Interviewer: A tryptophan, on a loop between a helix and a strand, marks this site on a bacterial Dabb family protein. The binder is a nanobody.

The target sequence: MFIHNVYFWLAIGLDNEAIVAFEEGLESLCQSPPVKSGYYGTPADTHRDVVVNNYSYGMVLIFDDKAGQDAYQVGEVHQCFVAQHMSKWERVVVYDIQTQ

The starting nanobody: EVQLQASGGGLVQAGGSLRLSCAASGRTSGEMRNAWFRQAPGKEREFVTAIAANSDFKSYTDSVKGRFTISRDNAKNTVYLEMNSLKPEDTAVYYCATFVFDINEEDLSLRAKKYWGQGTQVTVSS

Predicted structure:
């Protein structure tokens, strides 16, 4: 499997309408082909020194393989998400996992 | 640093057309997208359309699909917005923007840099 992990830091001062639209965008990504399973959420209430919990949203997308991730990257749902919401984020970190 | 100069706004009758231009100067590194946003009186700035710099992919908000067209002239470093079949609800200040995602060398994250042009007024009368 190929697991795509994305963490977003959103700009300060976004209104509720902008946040709702961003969450709807994440939901659309999670349900878009060829994503096998997708989840998104906010930081859990955990506070050890090793835990990064200052991001706004995290998203996990599971693909059968890297080819699925490559198709997702050029796909219309992902391209529209970036175009519509890129003004809202300040920082993005990505971790891609190839399962053994 | 990127500097953006938007032009081409004005007063037009409903059903009319306008072409906005956004000339860019300065340099960027990283992945770039060009966009138009608009702000009507008493409303927040909203997304209108965007074009990716390295592809022909274009995105439009639903209310302008089929009426507005974004394009880019790389030789002139200029982005255009052709607006047709204009309606009174299209009345707004239109802003061009460039969004650049660069690697932050200190933490190896992608950071969004946002460059906004001066707005240009579009007024559509009935």
């Amino acid at each position: 499997m190929f697991i795509h992990n994305v963490y977003f830091w959103l700009a300060i001062g976004l209104d509720n309408e902008a946040i709702v639209a961003f969450e709807e965008g994440l939901e659309s990504l999670c349900q878009s082909p060829p994503v096998k399973s997708g989840y998104y959420g906010t930081p859990a209430d955990t506070h050890r020194d090793v835990v990064v919990n200052n991001y706004s949203y995290g998203m996990v997308l599971i693909f059968d393989d890297k080819a699925g991730q490559d198709a997702y990257q050029v796909g219309e749902v992902h391209q529209c998400f970036v175009a519509q919401h890129m003004s809202k984020w300040e920082r993005v970190v990505v971790y891609d996992i190839q399962t053994q | 640093e990127v500097q953006l100069q938007a032009s081409g706004g004005g007063l037009v009758q409903a059903g009319g057309s306008l072409r906005l231009s956004c000339a860019a100067s300065g340099r960027t590194s990283g992945e770039m997208r060009n966009a138009w946003f608009r702000q009507a009186p008493g409303k927040e700035r909203e997304f209108v359309t965007a074009i990716a710099a390295n592809s022909d992919f274009k995105s439009y908000t639903d209310s302008v699909k089929g009426r507005f067209t974004i394009s880019r002239d790389n030789a002139k470093n200029t982005v255009y917005l052709e607006m047709n079949s204009l309606k009174p609800e299209d009345t707004a200040v239109y802003y061009c923007a460039t969004f650049v995602f660069d690697i932050n060398e200190e933490d190896l994250s992608l950071r969004a840099k946002k460059y906004w042009g001066q707005g240009t007024q579009v007024t559509v009368s009935s």

How do they meet?

Designer: Every structure and outcome here reflects a computer model's reading of the interface, and none is a laboratory measurement. Numbering runs sequentially along each chain, with no antibody scheme. The binder's CDR1, CDR2 and framework cover the target's helical stretch from Glu76 to Ser87, while CDR3 reaches Met86, Ser87, the tryptophan Trp89 and the strand beyond. Each mutant is built from and compared with the best design so far, the reference.

Interviewer: What does L110I do in CDR3?

Designer: The binder's Leu110 makes a backbone hydrogen bond with target Val92. Predicted affinity is essentially unchanged, so the reference stays. Isoleucine keeps that bond, as one might expect of a main-chain contact.

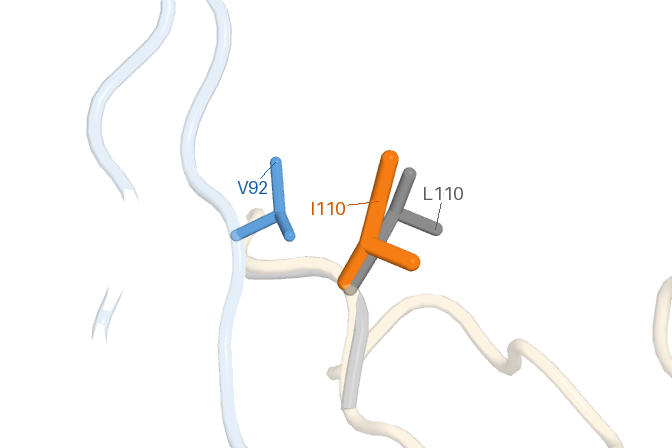
L110I beside target Val92, with the old side chain gray, the new one orange and the target blue. The close-ups each come from a single predicted structure, whose polar contacts are dashed; the text counts only contacts that most of the models share.

Interviewer: And A50V with S109R?

Designer: Ala50 in CDR2 grazes target Ala83 and Met86, and Ser109 in CDR3 rests against target Arg91. Predicted affinity falls. The mutant cannot be placed reliably, though repulsion from Arg91 or crowding at the helix could be responsible.

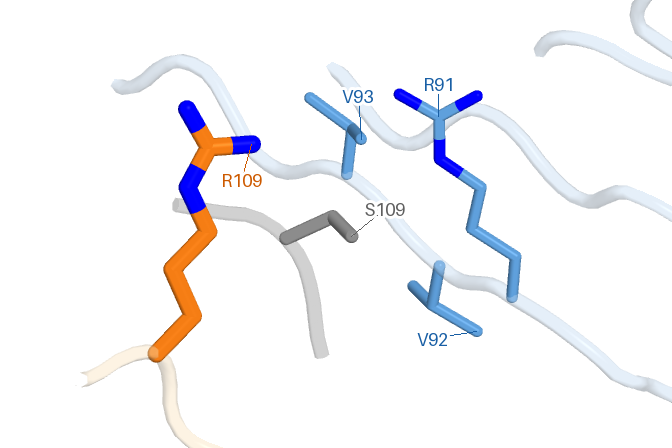
S109R laid onto the reference pose, near target Arg91, Val92 and Val93.

Interviewer: How about F57W and F101N?

Designer: Phe57 in CDR2 lies against target Glu76, Gln79 and Cys80, and Phe101 in CDR3 covers Met86 and Trp89. The pair is predicted to be damaging, and its pose is uncertain. Asparagine may forfeit nonpolar contact, or tryptophan may be too bulky.

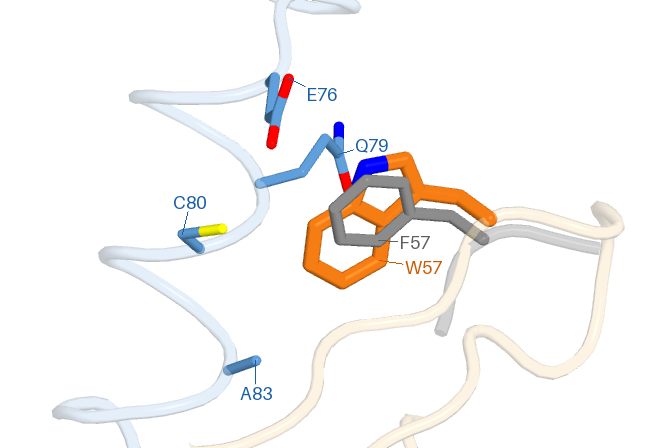
F57W with target Glu76, Gln79, Cys80 and Ala83.

Interviewer: What comes of F101Y, S109G and A112P, all in CDR3?

Designer: Phe101 touches target Met86 and Trp89, Ser109 touches Arg91, and Ala112 bonds backbone to backbone with Glu90. The set is predicted to be tolerated, without displacing the reference. Tyr101 meets target Met86 and Val92, Gly109 only brushes the strand, and binder Asp107 loses its salt bridge to Arg91. Proline, lacking an amide hydrogen, gives up the Glu90 bond but settles against Met86 and Trp89, which may compensate.

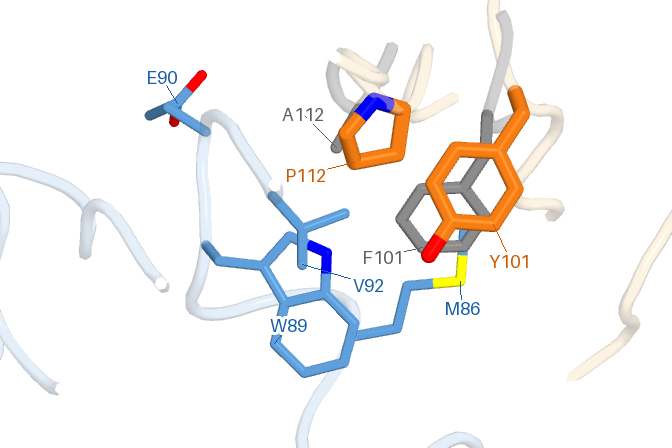
F101Y and A112P with target Met86, Trp89, Glu90 and Val92.

Interviewer: And S59D with D107R?

Designer: Ser59 in CDR2 contacts target Cys80, and Asp107 pairs with target Arg91. Predicted affinity is lower, with no dependable pose. Reversing the charge opposite Arg91 is a plausible cause, as is burying a carboxylate against the helix.

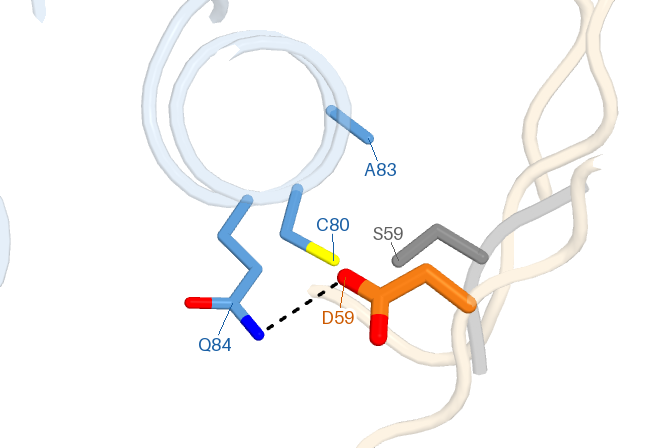
S59D near target Cys80, Ala83 and Gln84.

Interviewer: What about A112I alone?

Designer: Ala112 holds target Glu90 through the backbone. Predicted affinity rises sharply, and this mutant becomes the reference. Isoleucine keeps the bond and adds packing against target Trp89, so the gain probably comes from covering the indole with a larger hydrophobic group. Elsewhere, binder Phe101 reaches target Val82, while binder Arg33 lets go of Gln79 and Val82.

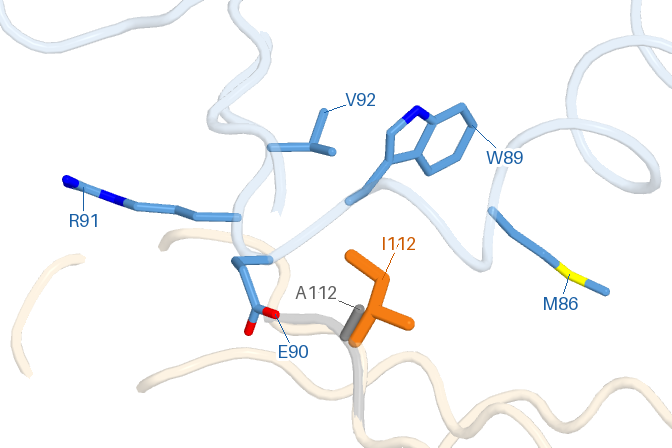
A112I among target Met86, Trp89, Glu90, Arg91 and Val92.

Interviewer: How do F99T, L110V and R111K fare?

Designer: In CDR3, Phe99 sits against target Met86 and Ser87, Leu110 bonds to and now leans on Val92, and Arg111 lies along Arg91 despite their like charges. Predicted affinity is far lower. The binder shifts pose: Thr99 just skims target Val82, Lys111 has no stable partner, and Val110 retains only the backbone bond. Lost packing is a likely reason, but the substitutions cannot be separated.

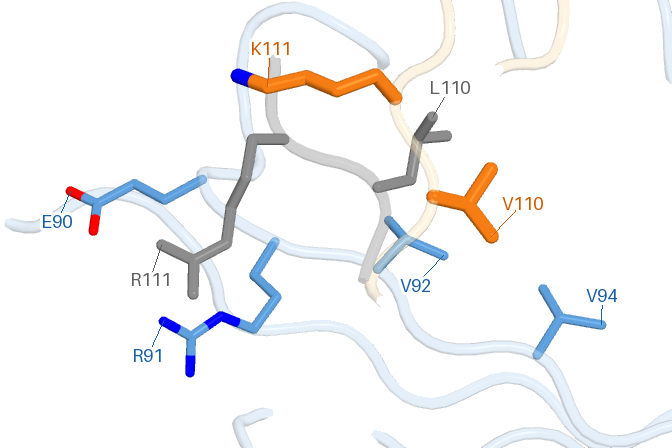
L110V and R111K with target Glu90, Arg91, Val92 and Val94.

Interviewer: And A50L, F99W and L110H?

Designer: Ala50 lightly contacts target Ala83 and Met86, Phe99 covers Met86 and Ser87, and Leu110 holds Val92. This combination is predicted to be severely damaging. No trustworthy pose emerges, so crowding of the helix by two enlarged side chains is only a guess.

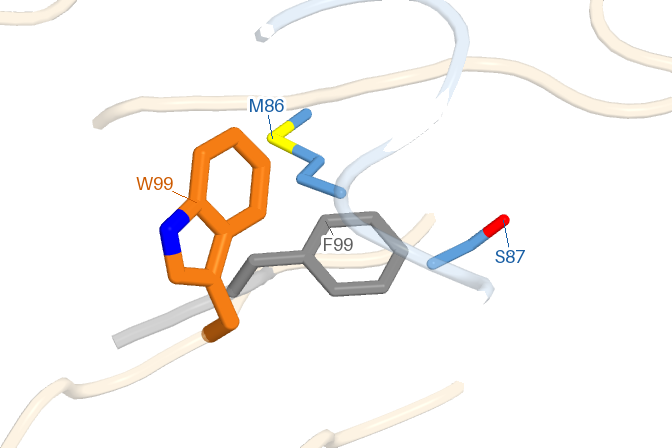
F99W laid onto the reference pose, beside target Met86 and Ser87.

Interviewer: What happens with F99H and R111Q?

Designer: Phe99 again starts against target Met86 and Ser87, and Arg111 against Arg91. Predicted affinity falls steeply, and the placement is unresolved. Any relief of charge repulsion may be outweighed by a more polar ring beside Met86 or by losing the arginine's packing.

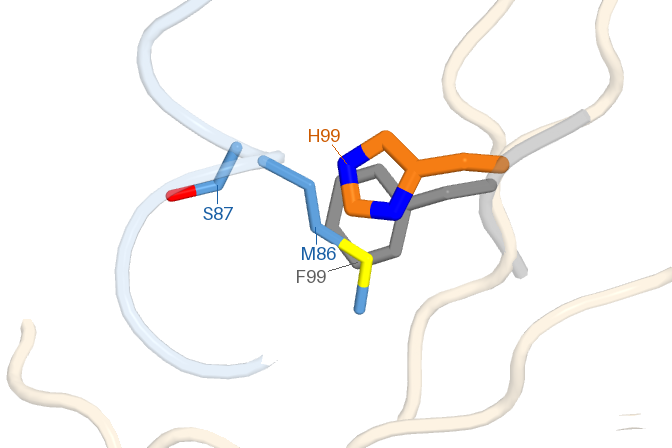
F99H laid onto the reference pose, beside target Met86 and Ser87.

Interviewer: And R33Y with L110I?

Designer: Arg33 in CDR1 now touches only target Met86, and Leu110 engages Val92. The pair is predicted to be advantageous and is carried forward. Tyr33 covers target Val82 and Met86, Ile110 preserves the Val92 contacts, and binder Ser59 gains a hydrogen bond to Gln84. An aromatic ring plausibly suits that nonpolar patch, and L110I is neutral in the starting design, but R33Y is not tested alone.

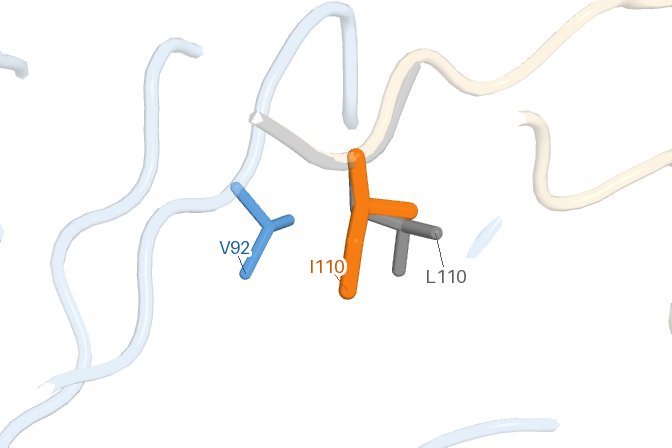
L110I next to target Val92.

Interviewer: What about T28A, D56G and D107E?

Designer: Thr28 in CDR1 and Asp56 in CDR2 make no lasting target contact, while Asp107 forms the salt bridge to Arg91. Predicted affinity is higher, so all three join the reference. Glu107 keeps the bridge, and Ala28 and Gly56 remain uninvolved. Binder Phe57 picks up contact with Glu76, and Ile110 loses its packing against Val92. These contacts do not clearly explain the gain.

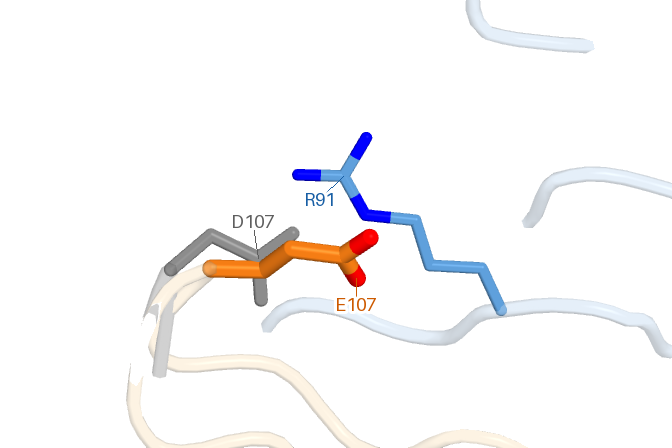
D107E opposite target Arg91.

Interviewer: What does A53L do?

Designer: Ala53 in CDR2 has no consistent partner on the target. Predicted affinity holds level, and the reference stands. Leucine finds no partner either, presumably because it lies too far away.

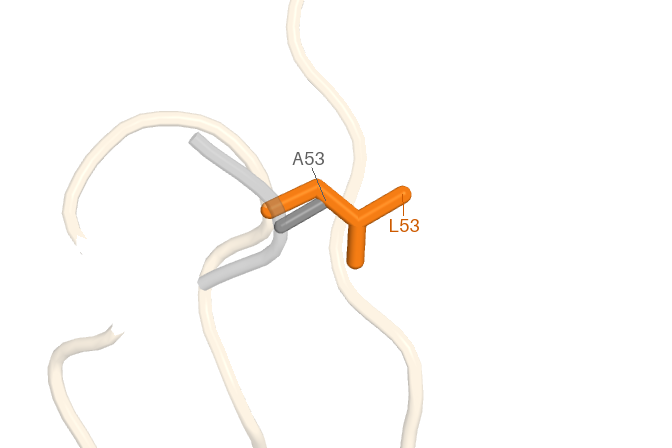
A53L, with no target residue near enough to draw.

Interviewer: And R111K with K114L?

Designer: Arg111 leans on target Arg91. Lys114, also in CDR3, touches target Ser87, hydrogen bonds to the backbones of Ser87 and Trp89, and forms a salt bridge with Glu90. Predicted affinity falls a long way. Leu114 keeps none of those contacts, Lys111 scarcely reaches Glu90, and binder Ile112 loses its backbone bond. Leucine cannot replace lysine's polar network, which probably matters, though R111K may contribute.

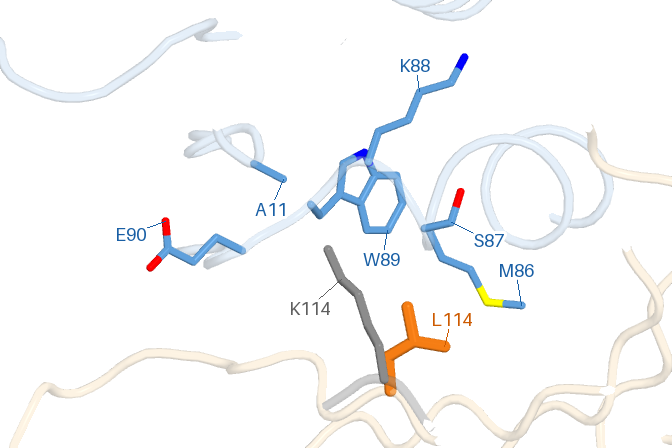
K114L with target Ala11 and the stretch from Met86 to Glu90.

Interviewer: How about S55T, F99I and D102S?

Designer: Ser55 in CDR2 brushes target Gln79, Phe99 covers Met86 and Ser87, and Asp102 in CDR3 has no regular contact. They are predicted to be tolerated, but are not kept. Thr55 and Ile99 make the same contacts as their predecessors, and binder Ile112 adds Arg91 and Val92. Position 99 apparently can do without an aromatic ring.

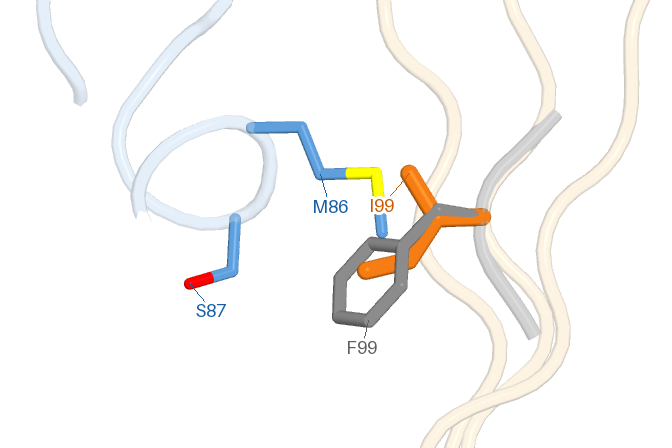
F99I against target Met86 and Ser87.

Interviewer: And just F99I and D102S?

Designer: As before, Phe99 meets target Met86 and Ser87, and Asp102 is unengaged. Predicted affinity is about that of the reference, which remains in place. Ile99 maintains the packing, and binder Ile112 now also presses against Glu90. Omitting S55T seems to make little difference.

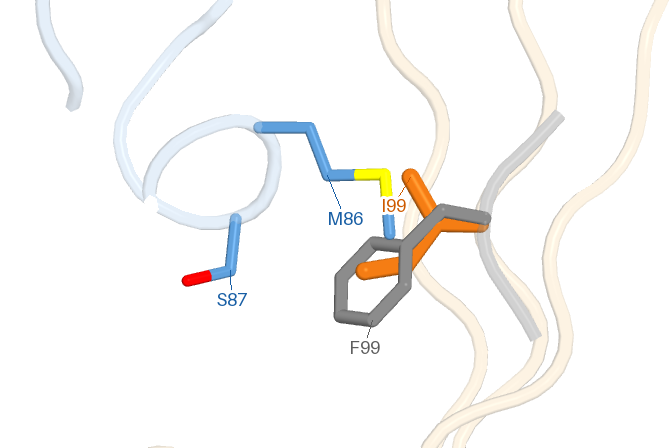
F99I alongside target Met86 and Ser87.

Interviewer: What of F99L with I110H?

Designer: Phe99 contacts target Met86 and Ser87, and Ile110 has the backbone bond to Val92. Predicted affinity is lower. Both new residues keep those contacts, and binder Ile112 even adds packing with Met86 and Glu90, so the contacts leave the loss unexplained.

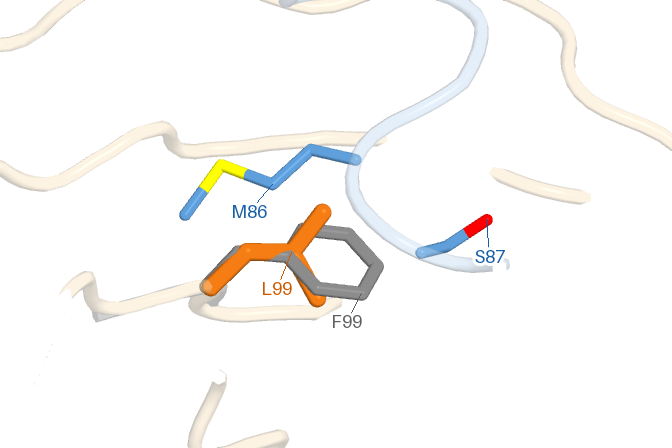
F99L beside target Met86 and Ser87.

Interviewer: Which design is best overall?

Designer: The one carrying T28A, R33Y, D56G, D107E, L110I and A112I. Its predicted affinity is far higher than the starting design's, and its interface is modelled with confidence.

Its sequence: EVQLQASGGGLVQAGGSLRLSCAASGRASGEMYNAWFRQAPGKEREFVTAIAANSGFKSYTDSVKGRFTISRDNAKNTVYLEMNSLKPEDTAVYYCATFVFDINEEELSIRIKKYWGQGTQVTVSS

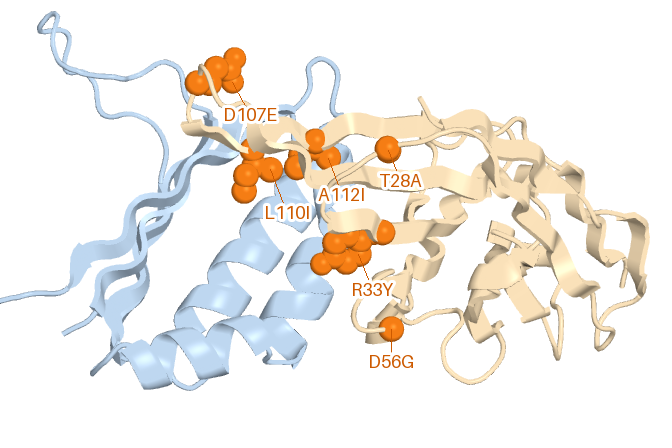
The final complex, with the target pale blue, the binder pale orange and side chains that differ from the start as orange spheres.

Interviewer: So what does this target want from a binder?

Designer: The predictions favor nonpolar cover over target Val82, Met86 and Trp89. The clearest case is binder Ile112, which reaches Trp89 while keeping its backbone bond to Glu90. Aromatic residues at binder positions 33 and 101, with phenylalanine or isoleucine at 99, complete that patch. Binder Phe37, Phe47, Phe57 and Ser59 line the helix, though the two framework phenylalanines are untested.

Along the strand, they favor an acidic residue at 107 and arginine at 111 facing target Arg91, leucine or isoleucine at 110 bonding to the Val92 backbone, and lysine at 114 engaging Glu90 and the neighboring backbone.

They discourage arginine at 107 or 109, replacing Arg111 or Lys114, extra bulk at 50 or 57, aspartate at 59, asparagine at 101, histidine at 110, and threonine, histidine, tryptophan or leucine at 99. Each of these warnings comes from combined substitutions, so none is pinned to a single position.